The binder covers a mostly helical face of a LAGLIDADG homing endonuclease domain protein from a Candidatus Lokiarchaeota archaeon. Two binder helices lie across this surface, where hydrophobic patches sit among lysines and arginines, next to a glycine-containing loop. Nothing here has been tested at the bench: the structures and all effects on binding are model predictions.

The target sequence: MPKAISVKSGSKLGKFYKARGSIFDMEVVLKQFYAGLKGKPTIKKLDDNTYDVSVKYSKKFCPIGGIHNPSRGSVFQENICIPYMRRFLSEIFPHLTTESDFLNCIPLNNQRTCNYILKVKEIKK

The starting binder: NKAEKVLEKAEKAHDKKSDKYLKEVEKLKKKGGGKKDKKLIDRLLNKIIRLDAILFKLLNFILYLEDDEDGGGKKDKDKAFEAAKKILKAFLA

Predicted structure:
């Protein structure tokens, strides 16, 4: 149930981005999203299919994941963060799928920075 | 169970608000937008992003309390339920 709600919310947000129009750059989408959460994103394109996503917040608090709780941080990632972002991005870029490899997750690591490697793959027919 | 019913109400309220905002974005987009319309659309987008964050606070409380391996006692469940009621009230306000 929580995962299904997260996926649905990601789909709706992606539809918002598509309705806004003219945004087909992964870096722009991610920067706008995290700015909406009041984070300070830094997006580095490492190669054509890989991004280093880093977002710093003013507090040790993830706007979607909450405060540090290492016993439950992986449950948050698995059921909320990852499915939400995957569906959000796939709604905007329907020919792509994404994988996130977390280097730092605020609920797990008690820091102000969320950092992950975003890997992008084309969906073959 | 009380927490699941609060979550269902919150999801319904979230759906209503997000669908309303989407219709507004589509309406502004179709009428042709100037600089002012683009700012309004960006504000609506920020509202939806933050509405998702509020919903996810509720999901986190419920998810953590319903995890048998990481769940707390009755006191923690009552605390999560009261927090969920406050979140639902904010959605409905």
């Amino acid at each position: 149930m929580p995962k299904a709600i997260s996926v649905k919310s990601g789909s709706k947000l992606g539809k918002f981005y598509k309705a806004r129009g003219s945004i087909f750059d992964m870096e722009v989408v991610l920067k706008q999203f995290y700015a909406g959460l009041k984070g300070k994103p830094t997006i580095k394109k490492l190669d054509d299919n890989t991004y280093d996503v880093s977002v710093k917040y003013s507090k040790k608090f993830c706007p979607i994941g909450g405060i540090h709780n290492p016993s439950r941080g992986s449950v948050f990632q698995e059921n909320i963060c990852i499915p939400y972002m995957r569906r959000f991005l796939s709604e905007i870029f329907p020919h792509l799928t994404t994988e996130s490899d977390f280097l730092n997750c605020i609920p797990l690591n008690n820091q102000r920075t969320c950092n992950y490697i975003l890997k992008v793959k084309e969906i073959k027919k | 169970n009380k927490a699941e019913k609060v979550l269902e109400k919150a999801e319904k309220a979230h759906d209503k608000k997000s669908d309303k905002y989407l219709k507004e974005v589509e309406k502004l987009k179709k009428k042709g937008g100037g600089k002012k319309d683009k700012k309004l659309i960006d504000r609506l987008l920020n509202k939806i992003i933050r509405l998702d964050a509020i919903l996810f606070k509720l999901l986190n409380f419920i998810l953590y309390l319903e995890d048998d391996e990481d769940g707390g006692g009755k006191k923690d469940k009552d605390k999560a339920f009261e927090a969920a009621k406050k979140i639902l009230k904010a959605f409905l306000a």

Q: Binder Asp70 sits in a loop and makes no steady contact with the target. How does D70A alter recognition?

A: Predicted recognition is about the same, so the swap is not kept. Ala70 makes no steady contact either, suggesting that this position contributes little.

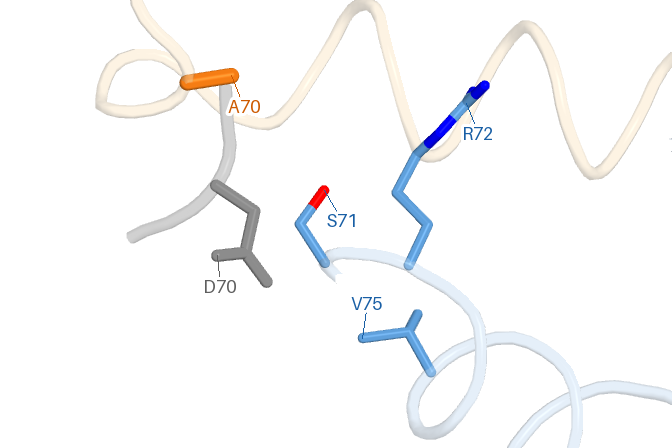
D70A near target Ser71, Arg72 and Val75, with the old side chain gray, the new one orange and target residues blue. Each close-up shows one of several predicted models, with close polar atoms joined by dashes; the discussion ignores those that don't recur across predictions.

Q: In the binder's first helix, Leu7 and Glu11 touch target Ile5, Glu11 pairs with Lys8, and Asp15 pairs with Lys8 and Lys12. In the second, Phe56 rests against target Ser6, Ser9, Ile64, Ile80 and Tyr84. Where does L7I/E11Q/D15E/F56L land relative to the best design so far?

A: On par in the prediction, and it is set aside. Those salt bridges vanish, but binder Leu56 keeps the hydrophobic partners, which may be what matters there.

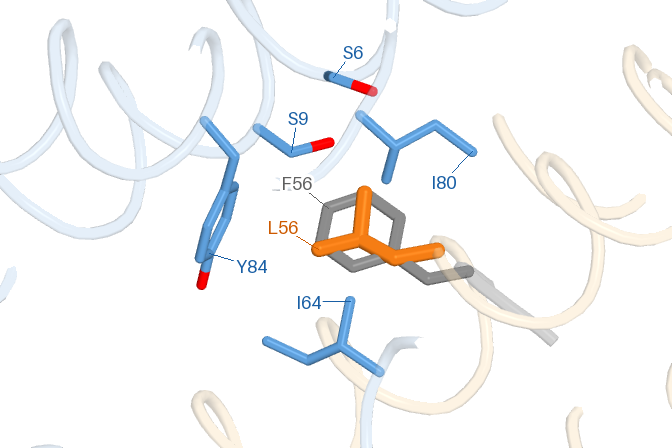
F56L with target Ser6, Ser9, Ile64, Ile80 and Tyr84.

Q: Binder Glu8 grazes target Met1, Glu11 meets Ile5 and Lys8, Tyr21 touches Phe16, and second-helix Leu55 touches Ile5. Does E8S/E11Q/Y21W/L55R weaken or strengthen the association?

A: The model says it weakens it. Binder Trp21 keeps its contact and Arg55 adds a hydrogen bond to target Ser9, but the Lys8 salt bridge from position 11 goes. Adding positive charge against a basic surface may hurt, though no swap is isolated.

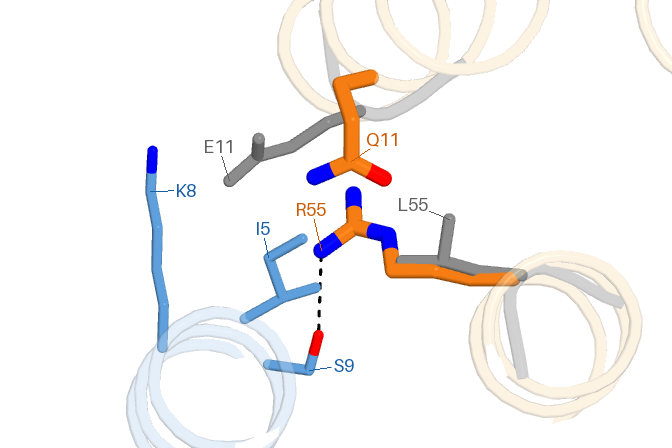
L55R and E11Q with target Ile5, Lys8 and Ser9.

Q: Early in the second helix, binder Asp42 forms a salt bridge with target Arg20. Does D42E enhance binding?

A: No, predicted binding is essentially unaltered. The longer acid keeps the bridge and hydrogen-bonds to target Gln32, without earning a place.

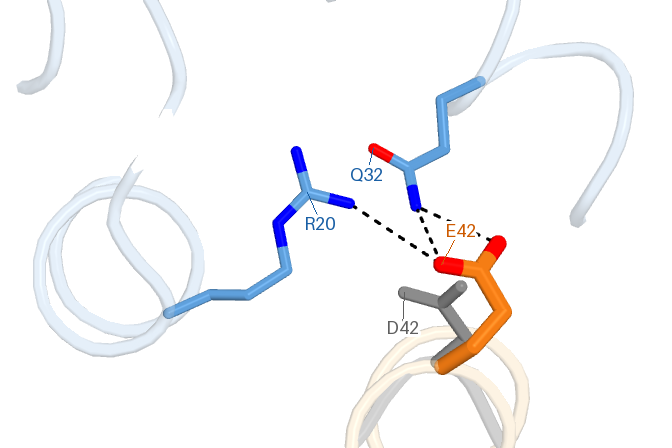
D42E with target Arg20 and Gln32.

Q: Binder Asp15 pairs with the target's lysines. Along the second helix, Ile49 nestles among target Leu13, Phe33, Gly36 and Leu37, Asp52 hydrogen-bonds to Tyr84, and Tyr64 leans on Arg72. What does D15L/I49L/D52N/Y64I do to recognition?

A: Modelled recognition worsens. Binder Asn52 and Ile64 keep their partners, but Leu15 cannot form salt bridges and Leu49 misses target Leu37. Binder Arg50 also lets go of target Gly36 and Lys38, so a disturbed fit around position 49 is one possible cause.

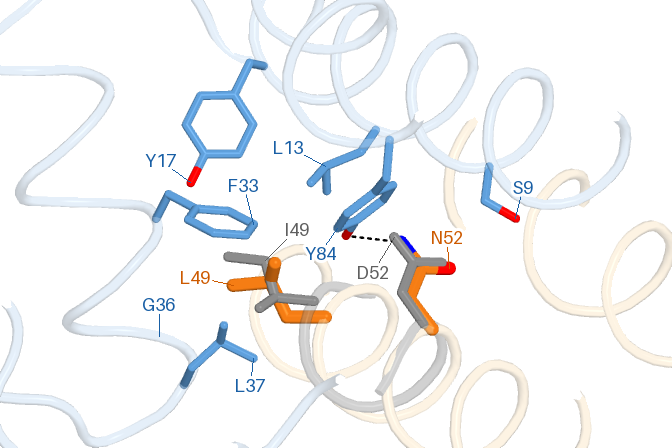
I49L and D52N with target Leu13, Phe33, Gly36, Leu37 and Tyr84.

Q: Binder Arg50 hydrogen-bonds to the backbone of target Gly36 and lies against Lys38, while Leu63 touches Pro2, Val75 and Ile80. Changing both, along with Phe56 by target Tyr84 and the idle Asp70, gives R50A/F56Y/L63M/D70N. Where does this mutant rank?

A: Below the best design so far, by prediction. Binder Tyr56 gains hydrogen bonds to target Ser6 and Ser9, and Met63 keeps its neighbors, but Ala50 loses all steady contact. That loss is a plausible, unproven culprit.

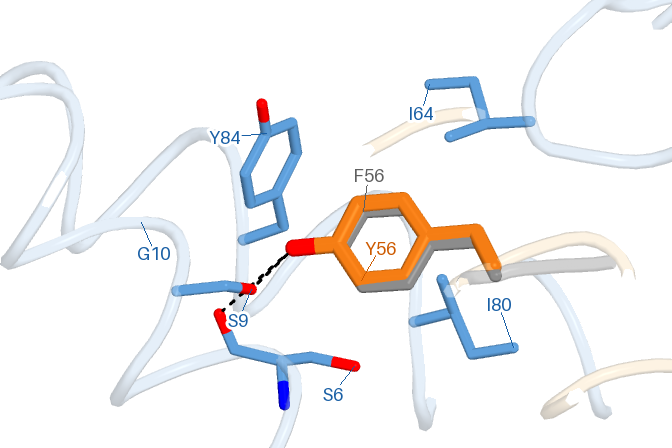
F56Y with target Ser6, Ser9, Ile64, Ile80 and Tyr84.

Q: In the second helix, binder Ile41 touches target Arg20, Ile49 sits by Leu13, Arg50 holds Gly36, and Phe56 covers the Tyr84 patch. Is the association weaker or stronger with I41M/I49T/R50E/F56I?

A: It is predicted to be weaker. Binder Met41 keeps its contact and Glu50 forms a salt bridge with target Lys38, but the Gly36 bond goes, Thr49 loses Leu13 and Ile56 loses the serines. Charge pairing apparently cannot offset the combined changes.

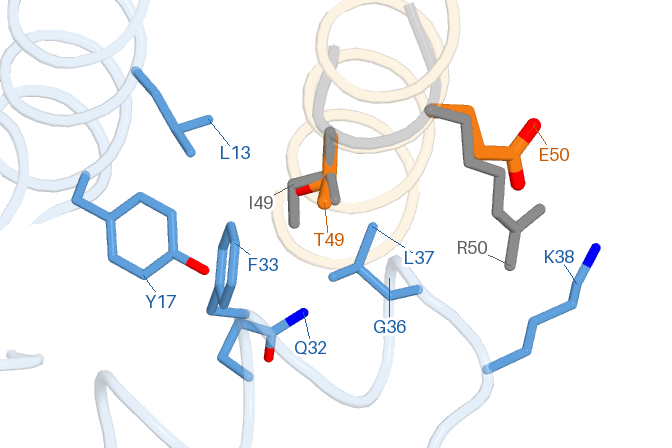
I49T and R50E with target Leu13, Phe33, Gly36, Leu37 and Lys38.

Q: Binder His14, in the first helix, only brushes target Ser9. Does H14K enhance binding?

A: No, computed binding stays about level, and the histidine remains. Binder Lys14 hydrogen-bonds to target Ser9, but contacts lost elsewhere may cancel the gain.

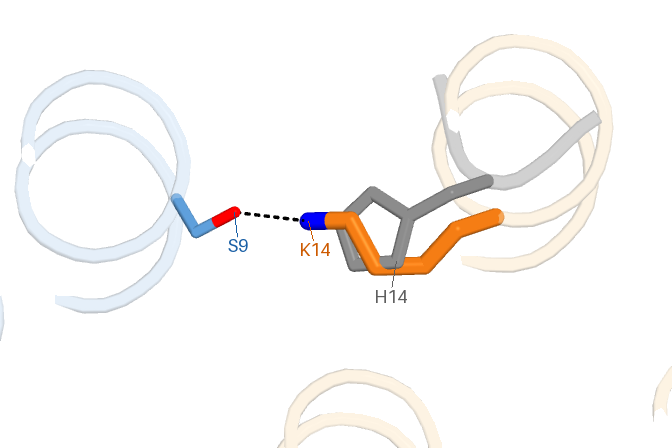
H14K beside target Ser9.

Q: Second-helix Ile48 of the binder touches target Leu13 and Phe16. D15M/I48Y/F56S/L63M replaces it, along with the lysine-pairing Asp15, Phe56 by target Tyr84 and Leu63 by target Pro2. How does recognition respond?

A: It is predicted to hold steady, so nothing carries forward. Binder Met15 loses the salt bridges and Ser56 retains only target Ile64, while Tyr48 adds Lys12 and Met63 adds Asn79 and a backbone bond to Arg72. Gains may be masking losses.

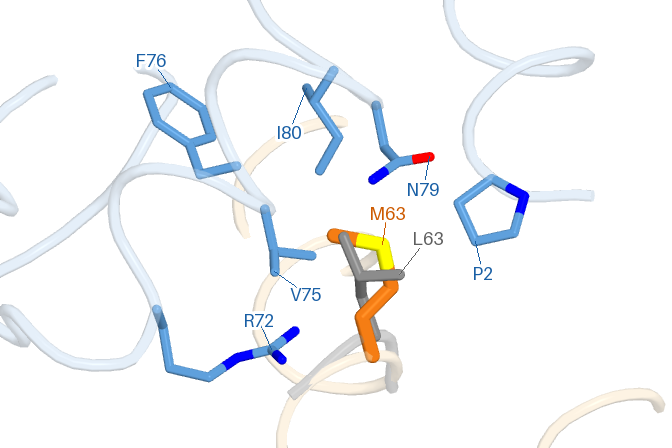
L63M with target Pro2, Arg72, Val75, Asn79 and Ile80.

Q: Binder Leu22, in the first helix, rests on target Phe16. Where does L22Y land?

A: Level with the best design so far in the model, and it is dropped. The ring finds the same partner while binder Tyr21 loses it, so extra bulk seems to buy nothing.

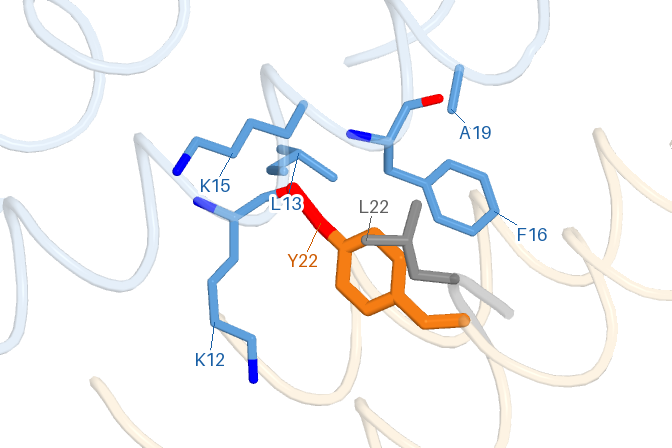
L22Y with target Lys15, Phe16 and Ala19.

Q: Binder Glu8 grazes target Met1, Asp15 pairs with Lys8 and Lys12, Ile49 fits beside Phe33, and Phe56 covers Tyr84. Does E8D/D15R/I49F/F56L weaken or strengthen the association?

A: It weakens the predicted association sharply, and the model cannot place the binder with confidence. With no reliable contacts to read, we can only suspect that binder Arg15 repels the lysines or Phe49 overfills its site.

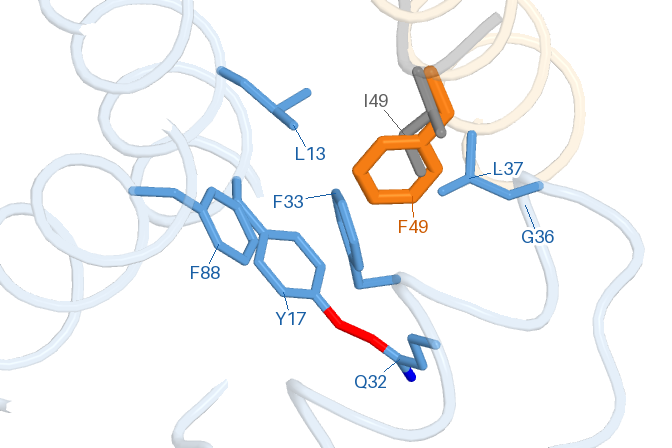
I49F with target Leu13, Phe33, Gly36 and Leu37.

Q: Binder Ile48 lies against target Leu13 and Phe16. Does I48N enhance binding?

A: Yes, predicted binding improves, and this becomes the best design so far. Binder Asn48 touches the same residues, while Asp15 and Ser18 lose their polar links to target Lys12. The contacts do not explain the gain.

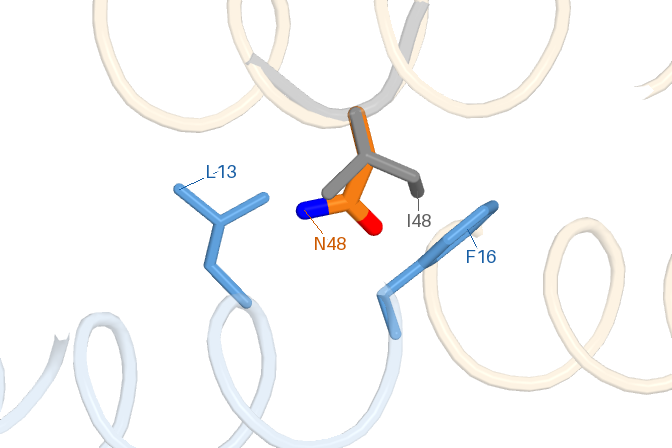
I48N with target Leu13 and Phe16.

Q: Late in the second helix, binder Asn60 hydrogen-bonds to the backbone of target Ile64 and touches Gly65. How does N60D alter recognition?

A: Modelled recognition improves, and the swap is kept alongside I48N. Binder Asp60 now bonds to the backbone of target Ile67 and fits against Gly66, Phe76 and Ile80. A carboxylate is a good acceptor for backbone NH groups, which probably suits this loop.

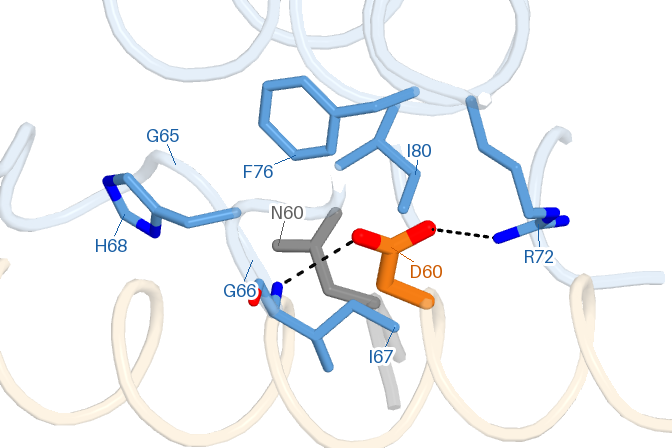
N60D with target Gly65, Gly66, Ile67, Phe76 and Ile80.

Q: Binder Leu45, in the second helix, touches target Phe16 and Tyr17. Where does L45F rank against the best design so far?

A: About even by prediction, so leucine stays. The ring also reaches target Leu13, Arg20 and Phe88, but binder Lys29 and Leu44 lose contacts, perhaps offsetting the gain.

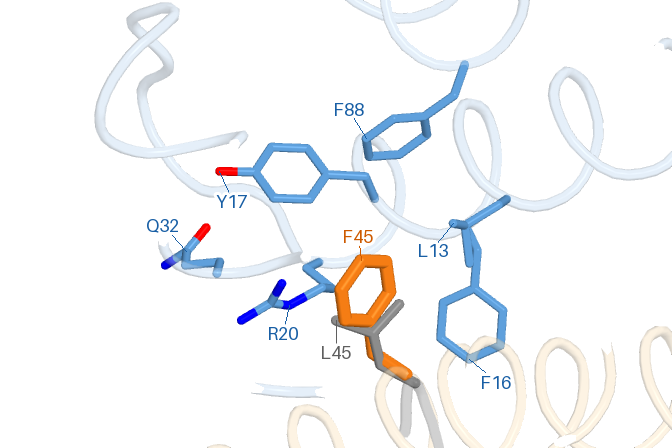
L45F with target Leu13, Phe16, Tyr17, Arg20 and Phe88.

Q: First-helix binder residues Leu22 and Val25 touch target Phe16, with Val25 also on Ala19. In the second helix, Phe56 meets target Ile64, Ile80 and Tyr84, and Lys57 meets Gly66. Does L22M/V25L/F56L/K57R weaken or strengthen the association?

A: The model says it strengthens it, and all four swaps carry forward. Binder Met22 adds target Lys15 and Ala19, Leu25 adds Arg20, and Leu56 keeps its partners. Binder Arg57 stretches along the target loop from Phe61 to Gly66, bonding to the Pro63 backbone. Longer side chains probably cover these surfaces better, though the credit cannot be divided.

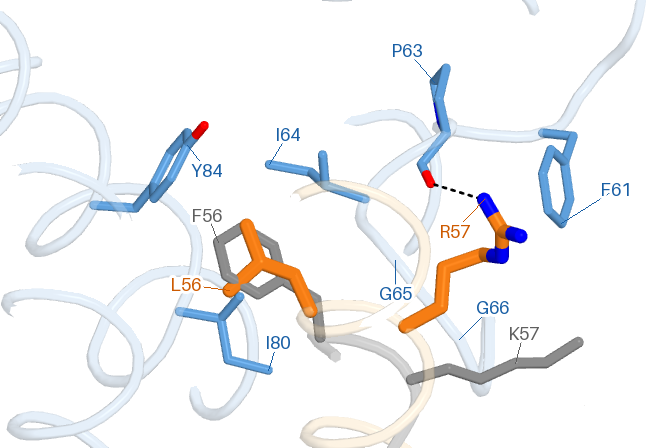
F56L and K57R with target Phe61, Pro63, Ile64, Gly66, Ile80 and Tyr84.

Q: Binder Lys29, in the first helix, bonds to the backbone of target Ala19. Binder Ile41 touches target Arg20, Leu45 touches Phe16 and Tyr17, and Asn48 touches Leu13. Does K29L/I41W/L45Y/N48M enhance binding?

A: No, predicted binding is much the same, and the mutant is set aside. The new aromatics spread over target Phe16 and Tyr17, and binder Met48 shifts to target Lys12 and Phe16. However, binder Leu29 loses the hydrogen bond and Met22 and Leu25 slip off target Ala19, suggesting an even trade.

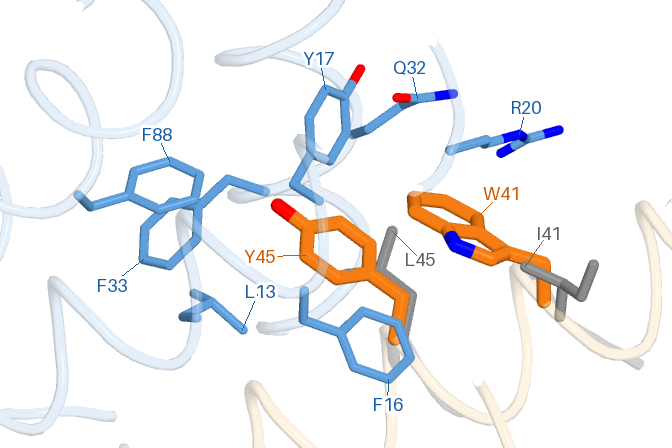
L45Y and I41W with target Leu13, Phe16, Tyr17, Arg20 and Gln32.

Q: Binder Asp42 still pairs with target Arg20. What does D42L do to recognition?

A: Predicted recognition is about unchanged, and aspartate stays. Binder Leu42 makes no steady contact, so the salt bridge appears dispensable.

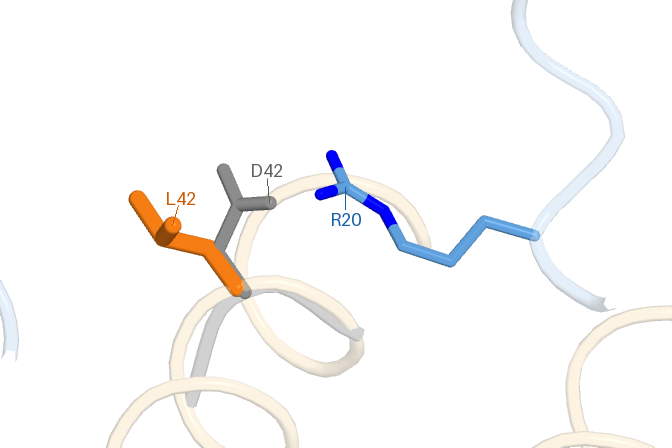
D42L beside target Arg20.

The overall best design carries L22M, V25L, I48N, F56L, K57R and N60D. It ranks far above the start in predicted binding, with a confidently modelled interface.

Its sequence: NKAEKVLEKAEKAHDKKSDKYMKELEKLKKKGGGKKDKKLIDRLLNKNIRLDAILLRLLDFILYLEDDEDGGGKKDKDKAFEAAKKILKAFLA

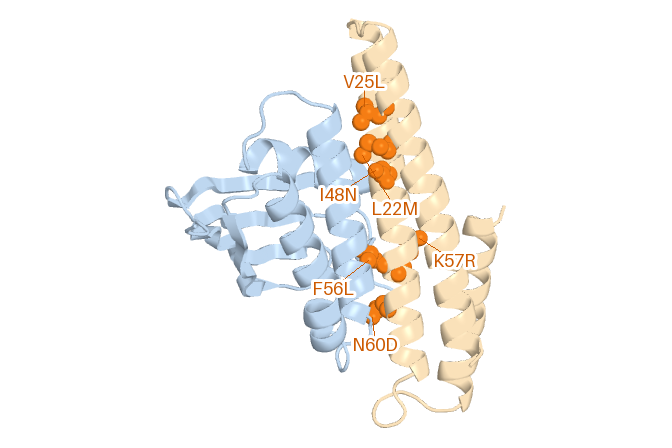
The final complex, with the target pale blue, the binder pale orange and side chains that differ from the start as orange spheres.

What does this target want? The predictions favor a binder that grips the backbone of the target's Pro63 to Ile67 loop, using aspartate at binder position 60 and, less certainly, arginine at 57. They favor medium-sized hydrophobic side chains elsewhere: binder Met22, Leu25 and Leu45 around target Phe16, Ile49 beside Phe33 and Leu37, and Leu56, Leu59 and Leu63 around Ile80. Asparagine is preferred to isoleucine at binder position 48, for unclear reasons.

Replacing binder Ile49 or Arg50 looks risky, as does putting arginine at 15 or 55, near the target's lysine-bearing first helix. Every such mutant falls behind in the predictions, though each carries other swaps too. Larger aromatics around target Phe16 bring no computed gain, and the charge at binder position 42 appears optional.